Tuning a minibinder against ribosome-binding factor A

The target is ribosome-binding factor A from Rhodobacterales: MHDGHEISEVIRRVVAEQLDPARIVDVTVSDDVDHDDEPILRVEVIFEVEGDRLDPKKVMGLVRHLREPLQALHEKRFPMISFLTLDEFSGAAA

The starting design is a helical minibinder of 92 residues: SDKELEKRVYEILEELAEQASSLKELRLIFAINQVIYYIMEMLENGEEPSEEDIKEVKRLQKFVIEESEDPEEAERMLKEVFELLMKLIKEN

The predicted pose of the binder on its target:
Amino acid sequence: MHDGHEISEVIRRVVAEQLDPARIVDVTVSDDVDHDDEPILRVEVIFEVEGDRLDPKKVMGLVRHLREPLQALHEKRFPMISFLTLDEFSGAAA
Amino acid sequence: SDKELEKRVYEILEELAEQASSLKELRLIFAINQVIYYIMEMLENGEEPSEEDIKEVKRLQKFVIEESEDPEEAERMLKEVFELLMKLIKEN
Repeated sequence: MHDGHEISEVIRRVVAEQLDPARIVDVTVSDDVDHDDEPILRVEVIFEVEGDRLDPKKVMGLVRHLREPLQALHEKRFPMISFLTLDEFSGAAA
Repeated sequence: SDKELEKRVYEILEELAEQASSLKELRLIFAINQVIYYIMEMLENGEEPSEEDIKEVKRLQKFVIEESEDPEEAERMLKEVFELLMKLIKEN
């Protein structure tokens, strides 16, 4: 069994590598469930929109590049990935 | 082959993403991409998907659509991509 820190670090590394040069402010990974109480990984990628935007091709390739690292950690939960701008993240906290 | 199908599917998804006019639209296409990738993974080994696999895919589709910021548009996009996927499968 791999702990959440190791899973989070792998996801953070892949996101940063694949979305370069986009400014990734943070990547959060938490345990959650879908609407039928089946376990998922909730991944939130927080980025800055000023000056740079997400490259569509890099964003679409992200899922494929996460597959092997997560399999290596025996992580079978569906990684629900959401992209939030820093403003959206800050507003949600308010 | 399965690798040829996978390549064509991802090329279609990338093309849709290139056409996105807003971050909102890109997020919706990415959500669809996550579902399509899961479907492709289910089919990867050439085995017939079980009834349980199909139920899981449908559950994830519903979840992704309902979690999106525009469920109606997400559902429409997924339907279009799924129809294209089915045509590609039949052509091979």

The target site combines a hydrophobic patch (Pro56, Val59, Met60, Val63, Phe78, Met80, Ile81, Phe83) with charged neighbors such as Lys57, Arg64, Arg67 and Glu88. The binder lays helix 2 across it, flanked by helices 1 and 3.

Each step mutates the parent, the best binder so far. All structures and outcomes here are computed predictions, not laboratory measurements.

Problem 1: Binder Phe30 rests against target Val59, Met60, Val63, Ile81 and Phe83, while Glu44 pairs with target Arg67. What happens with tyrosine in place of Phe30 and proline in place of Glu44?

Solution: The predicted effect is negative. Tyrosine keeps the same neighbors, but proline loses the salt bridge and may disturb helix 2.

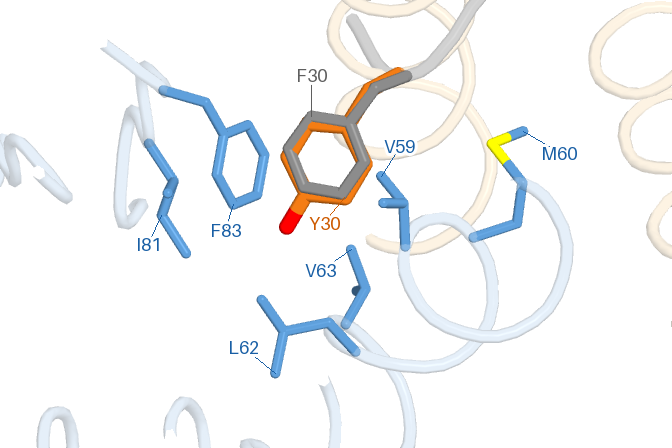
Tyrosine (orange) in place of Phe30 (gray), with target residues including Val59 and Phe83 in blue. These views use one predicted model apiece and draw its polar contacts as dashes; the text counts only contacts that most of the models share.

Problem 2: Leu13 grazes target Met60, and Gln34 touches target Phe78 and hydrogen-bonds to the Ile81 backbone. What about valine in place of Leu13 and isoleucine in place of Gln34?

Solution: This is far inferior by the score, and the binder cannot be placed reliably. Isoleucine's side chain cannot hydrogen-bond, which may contribute.

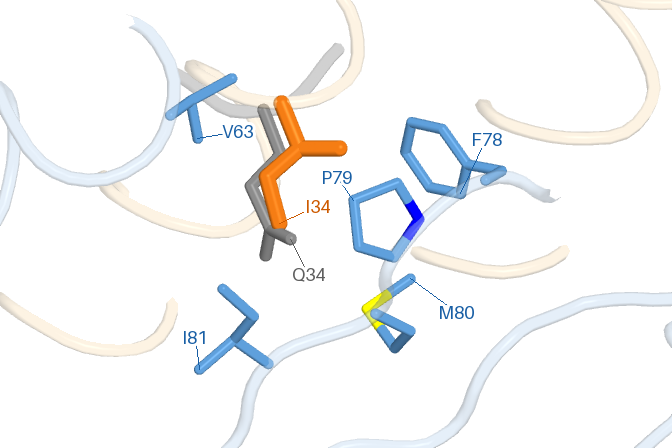
Isoleucine in place of Gln34, near target Phe78 and Ile81.

Problem 3: Met42 has no lasting target contact, while Val64 meets target Phe78 and Met80. How do valine in place of Met42 and alanine in place of Val64 fare?

Solution: The pair is inferior by the score. Neither new residue holds a contact, and alanine is probably too short to reach the patch.

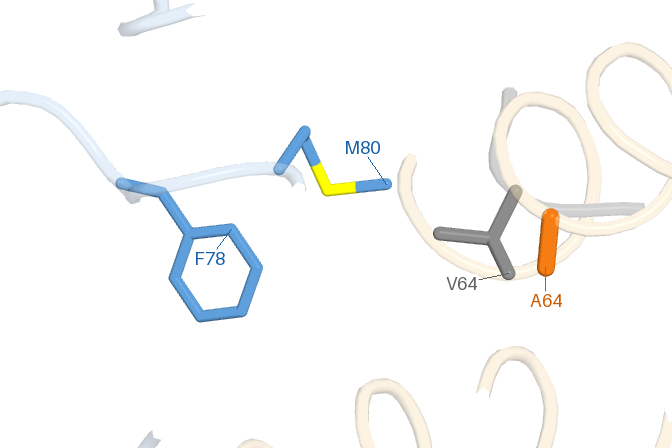
Alanine in place of Val64, near target Phe78 and Met80.

Problem 4: Phe30 covers the hydrophobic patch, and Glu67 bonds with target His35 and Arg42. What follows from methionine in place of Phe30 and aspartate in place of Glu67?

Solution: The predicted effect is negative. Methionine misses target Met60 and Val63, and the shorter acid keeps Arg42 but loses His35. Either loss could matter.

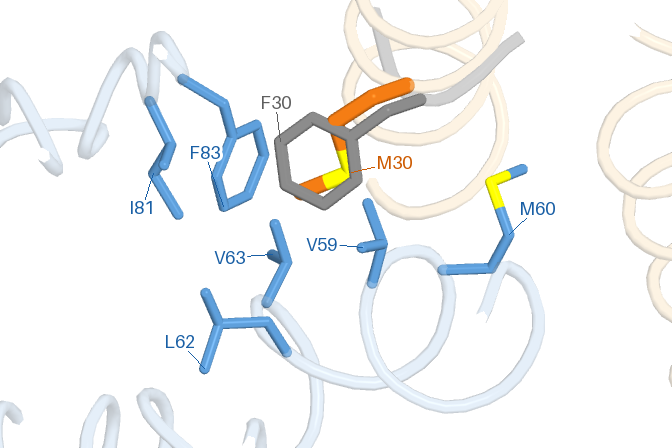
Methionine in place of Phe30, near target Val59, Ile81 and Phe83.

Problem 5: Along the helix from Phe30 and its patch, Glu41 forms a salt bridge with target Arg67. What about serine in place of Phe30 and glutamine in place of Glu41?

Solution: By the score, this is inferior. Both residues only brush the old partners, suggesting a cost from lost packing, lost charge pairing or both.

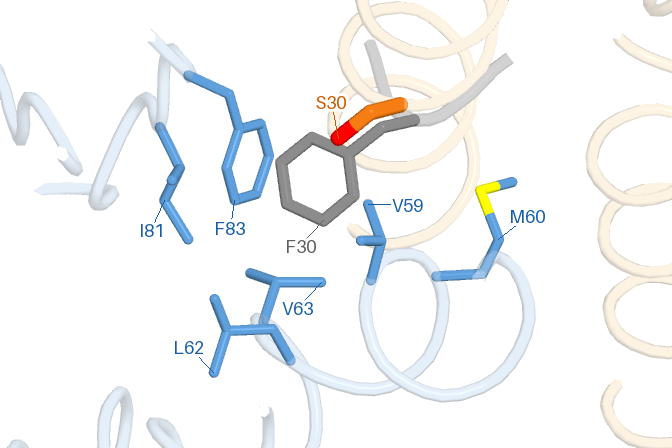
Serine in place of Phe30, near target Val59, Met60 and Phe83.

Problem 6: Leu13 and Ala20 lightly touch target Met60 and Arg53, respectively. What comes of glutamate in place of Leu13 and asparagine in place of Ala20?

Solution: The predicted effect is strongly negative. Glu13 gains a salt bridge to target Arg64 and leans on Met60, but binder Ala17 and Phe30 lose that methionine. The rearranged packing may outweigh the new bridge.

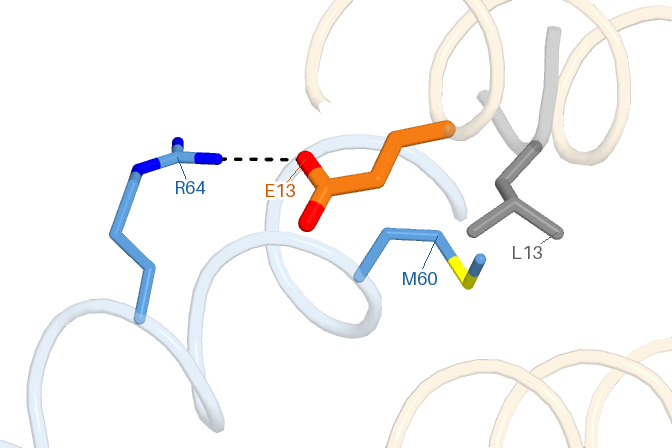
Glutamate in place of Leu13, near target Met60 and Arg64.

Problem 7: With Phe30 on the patch and Glu41 on target Arg67, what do tyrosine in place of Phe30 and aspartate in place of Glu41 do?

Solution: The design is far inferior by the score. Tyrosine retains only target Val59 and Phe83, and aspartate loses Arg67, so helix 2 appears less well seated.

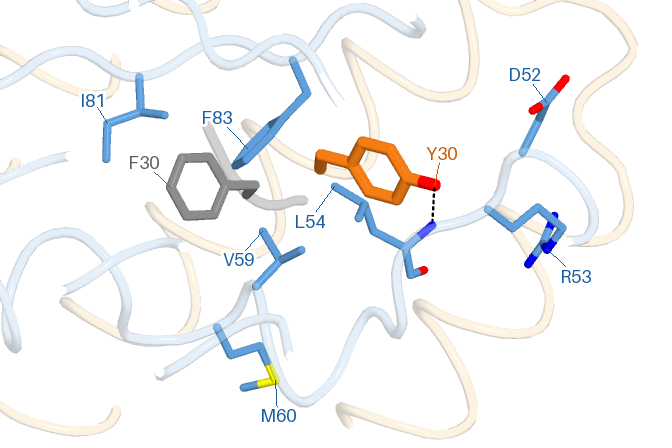
Tyrosine in place of Phe30, near target Val59, Met60 and Phe83.

Problem 8: Asn33 touches target Met60 and hydrogen-bonds to its backbone, while Glu25 and Lys58 lack stable target partners. What about glutamine in place of Glu25, glutamate in place of Asn33 and arginine in place of Lys58?

Solution: The result is superior by the score and becomes the parent. Glu33 stays against target Met60 and pairs with Arg64, while binder Gln34 gains target Met80. Charge matching is a plausible reason, though no mutation is tested alone.

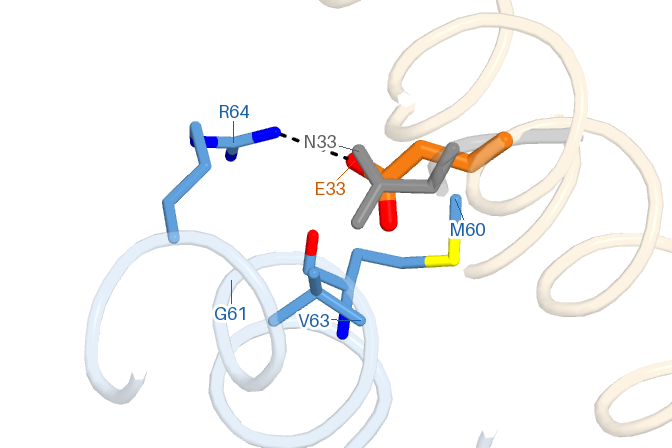
Glutamate in place of Asn33, near target Met60 and Arg64.

Problem 9: Gln34 now nestles among target Val63, Phe78, Met80 and Ile81, and Glu41 still pairs with target Arg67. What happens with glutamate in place of Gln34 and lysine in place of Glu41?

Solution: The predicted effect is strongly negative, leaving no dependable binding arrangement. Burying an acid among hydrophobic residues and pointing lysine at arginine are both likely liabilities.

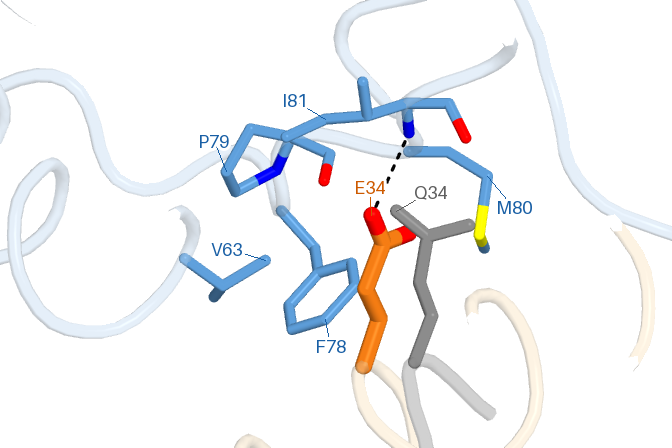
Glutamate in place of Gln34, near target Phe78, Met80 and Ile81.

Problem 10: Arg27 bonds with target Glu88 and the Phe83 backbone, and Glu41 with target Arg67. How do tyrosine in place of Arg27 and proline in place of Glu41 fare?

Solution: They are inferior by the score. Tyrosine lies against target Phe47 and Phe83, but those polar bonds all disappear, and proline may distort the helix.

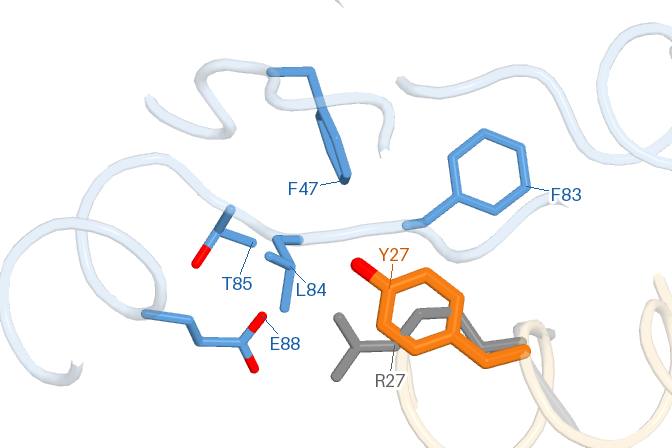
Tyrosine in place of Arg27, near target Phe47, Phe83 and Glu88.

Problem 11: Leu13 skims target Met60, and Glu14 skims target Lys57 and Met60. What about isoleucine in place of Leu13 and tyrosine in place of Glu14?

Solution: The predicted effect is roughly neutral, so the parent stays. Tyrosine meets target Met60 and hydrogen-bonds to Arg64, gains perhaps offset by bonds lost at target His35.

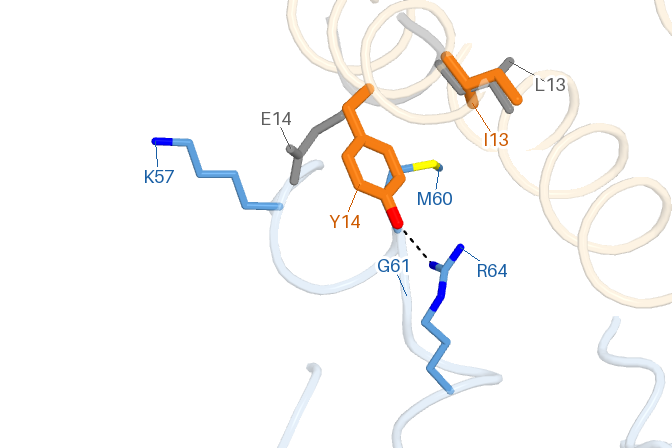
Tyrosine in place of Glu14 and isoleucine in place of Leu13, near target Met60 and Arg64.

Problem 12: Phe30 touches target Val59, Val63, Ile81 and Phe83, and Glu41 touches target Arg67 and Phe78. What follows from glutamine in place of Phe30 and aspartate in place of Glu41?

Solution: The design is about level by the score and is not kept. Glutamine holds only target Val59 and Phe83, but aspartate reaches Arg67 this time, and binder Glu14 pairs with target Arg64. These bridges may compensate for thinner packing.

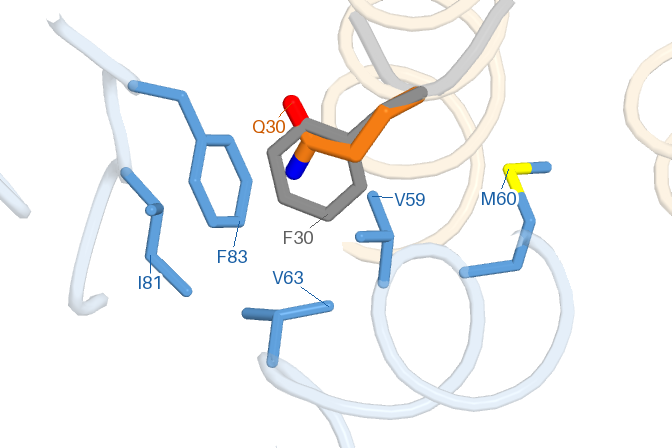
Glutamine in place of Phe30, near target Val59 and Phe83.

Problem 13: Glu18 forms a salt bridge with target Lys57, and Glu52 touches target His35. What do leucine in place of Glu18 and lysine in place of Glu52 do?

Solution: The predicted effect is positive, and both carry forward. Each keeps its neighbor while the salt bridge vanishes, so the contacts do not explain the gain.

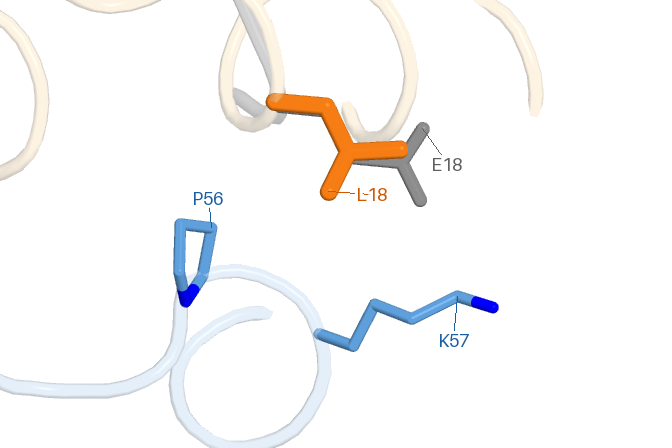
Leucine in place of Glu18, near target Pro56 and Lys57.

Problem 14: Glu14 touches target Lys57, while Tyr38 hydrogen-bonds to target Asp34 and contacts Phe78 and Met80. What about leucine in place of Glu14 and valine in place of Tyr38?

Solution: Superior by the score, this becomes the parent. Leucine spans target Lys57 and Met60, valine keeps Phe78, and binder Val35 and Glu56 reach target His35. Extra hydrophobic cover may help, as may room freed by removing the ring.

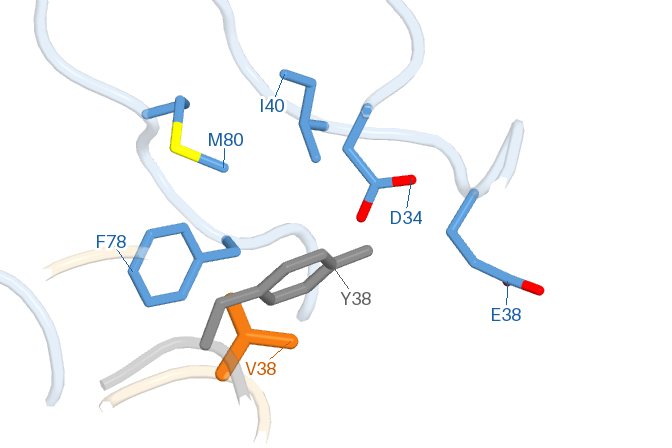
Valine in place of Tyr38, near target Asp34, Phe78 and Met80.

Problem 15: Leu23 sits against target Phe47, and Glu56 against target His35. What comes of isoleucine in place of Leu23 and aspartate in place of Glu56?

Solution: The predicted effect is negative. Both keep their partners, leaving the cause unclear, although binder Glu33 loses a hydrogen bond to the target's Gly61 backbone.

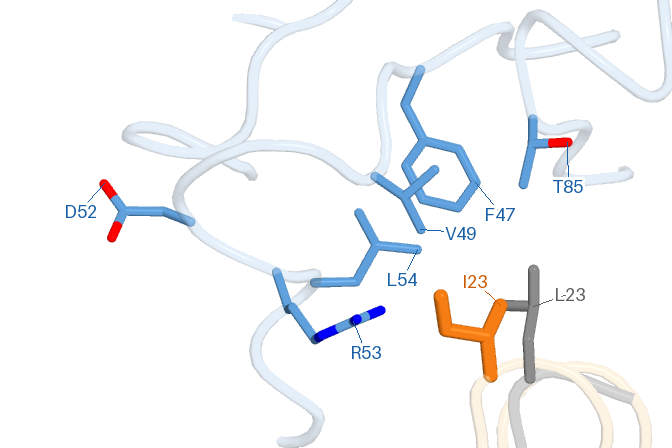
Isoleucine in place of Leu23, near target Phe47 and Leu54.

Problem 16: Leu23 contacts target Phe47, and Leu26 contacts target Pro56. How do valine in place of Leu23 and phenylalanine in place of Leu26 fare?

Solution: The pair is inferior by the score. The ring adds target Val59 and Met60, but valine trades Phe47 for Asp52, probably a poorer match for a nonpolar side chain. Binder Ile29 also loses target Met60.

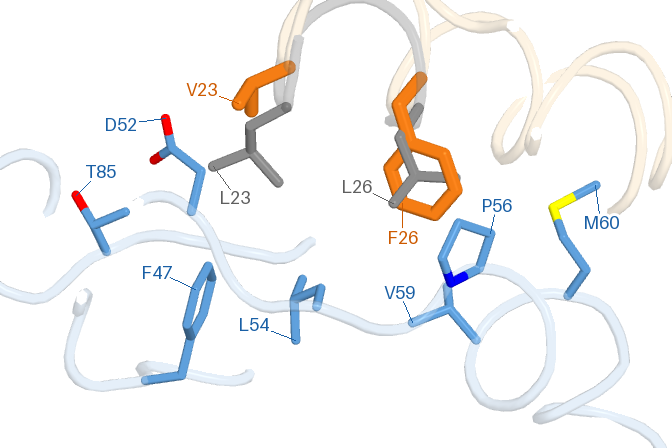
Phenylalanine in place of Leu26 and valine in place of Leu23, near target Phe47 and Pro56.

Problem 17: Leu13 grazes target Met60, Leu18 covers target Pro56 and Lys57, and Glu41 pairs with target Arg67. What about phenylalanine in place of Leu13, arginine in place of Leu18 and lysine in place of Glu41?

Solution: The predicted effect is strongly negative, and the binder shifts. Phe13 settles on target Met60, but Arg18 disengages and Lys41 sits near target Arg67. Repulsion from this positive surface is a likely contributor.

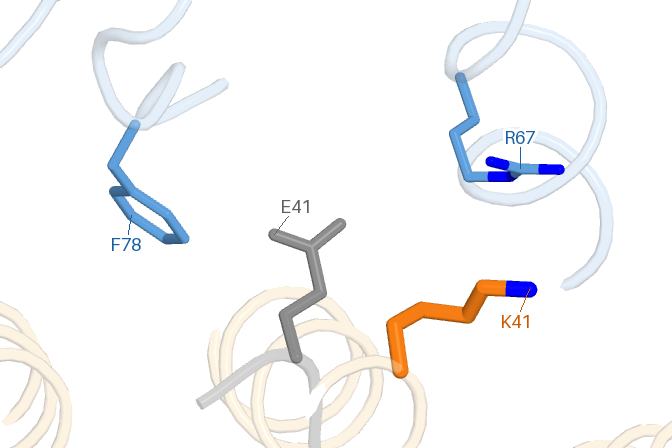
Lysine in place of Glu41, near target Arg67 and Phe78.

Problem 18: Leu26 touches target Pro56, while Asp53 hydrogen-bonds to target His35 near the like-charged Asp36. What happens with tyrosine in place of Leu26 and arginine in place of Asp53?

Solution: This is far inferior by the score. Tyrosine bonds to the target backbone at Asp52 and Leu54, but the new arginine finds no lasting partner and binder Leu23 loses target Phe47. The larger ring may displace neighboring packing.

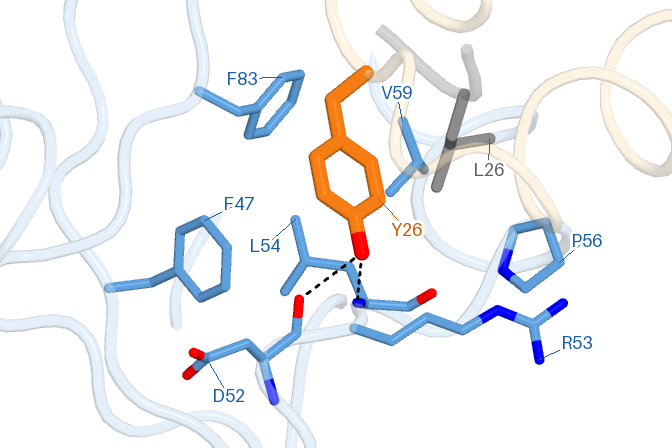
Tyrosine in place of Leu26, near target Asp52, Leu54 and Pro56.

The best design combines steps 8, 13 and 14, is far superior to the start by the score, and has a confidently predicted interface: SDKELEKRVYEILLELALQASSLKQLRLIFAIEQVIYVIMEMLENGEEPSEKDIKEVRRLQKFVIEESEDPEEAERMLKEVFELLMKLIKEN

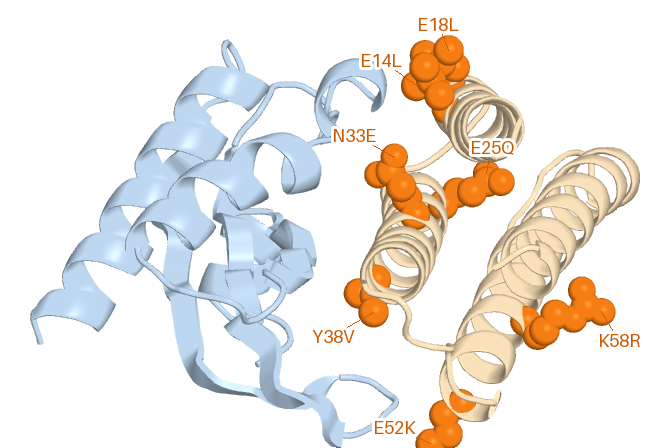
The final complex, with the target pale blue, the binder pale orange and mutated side chains as orange spheres.

What does this target want? Because the mutations come in groups, lessons about single positions are inferences. The predictions favor a binder whose helix 2 carries the interface, with Leu23 on target Phe47, Leu26 on target Pro56, Tyr37 across target Val63 and Phe78, and Phe30 on the central patch, although glutamine is tolerated there in one pairing. The best design also has leucines at 14 and 18 covering target Pro56, Lys57 and Met60, and a compact valine at 38.

Around this packing, the predictions favor well-matched polar groups: Gln34 for the target's Ile81 backbone, Arg27 for its Phe83 backbone and Glu88, Glu33 for its Gly61 backbone near Arg64, and an acid at 41 for its Arg67. They disfavor designs with lysine at 41, isoleucine or glutamate at 34, aromatic rings at 26, beta-branched residues at 23, or proline in helix 2.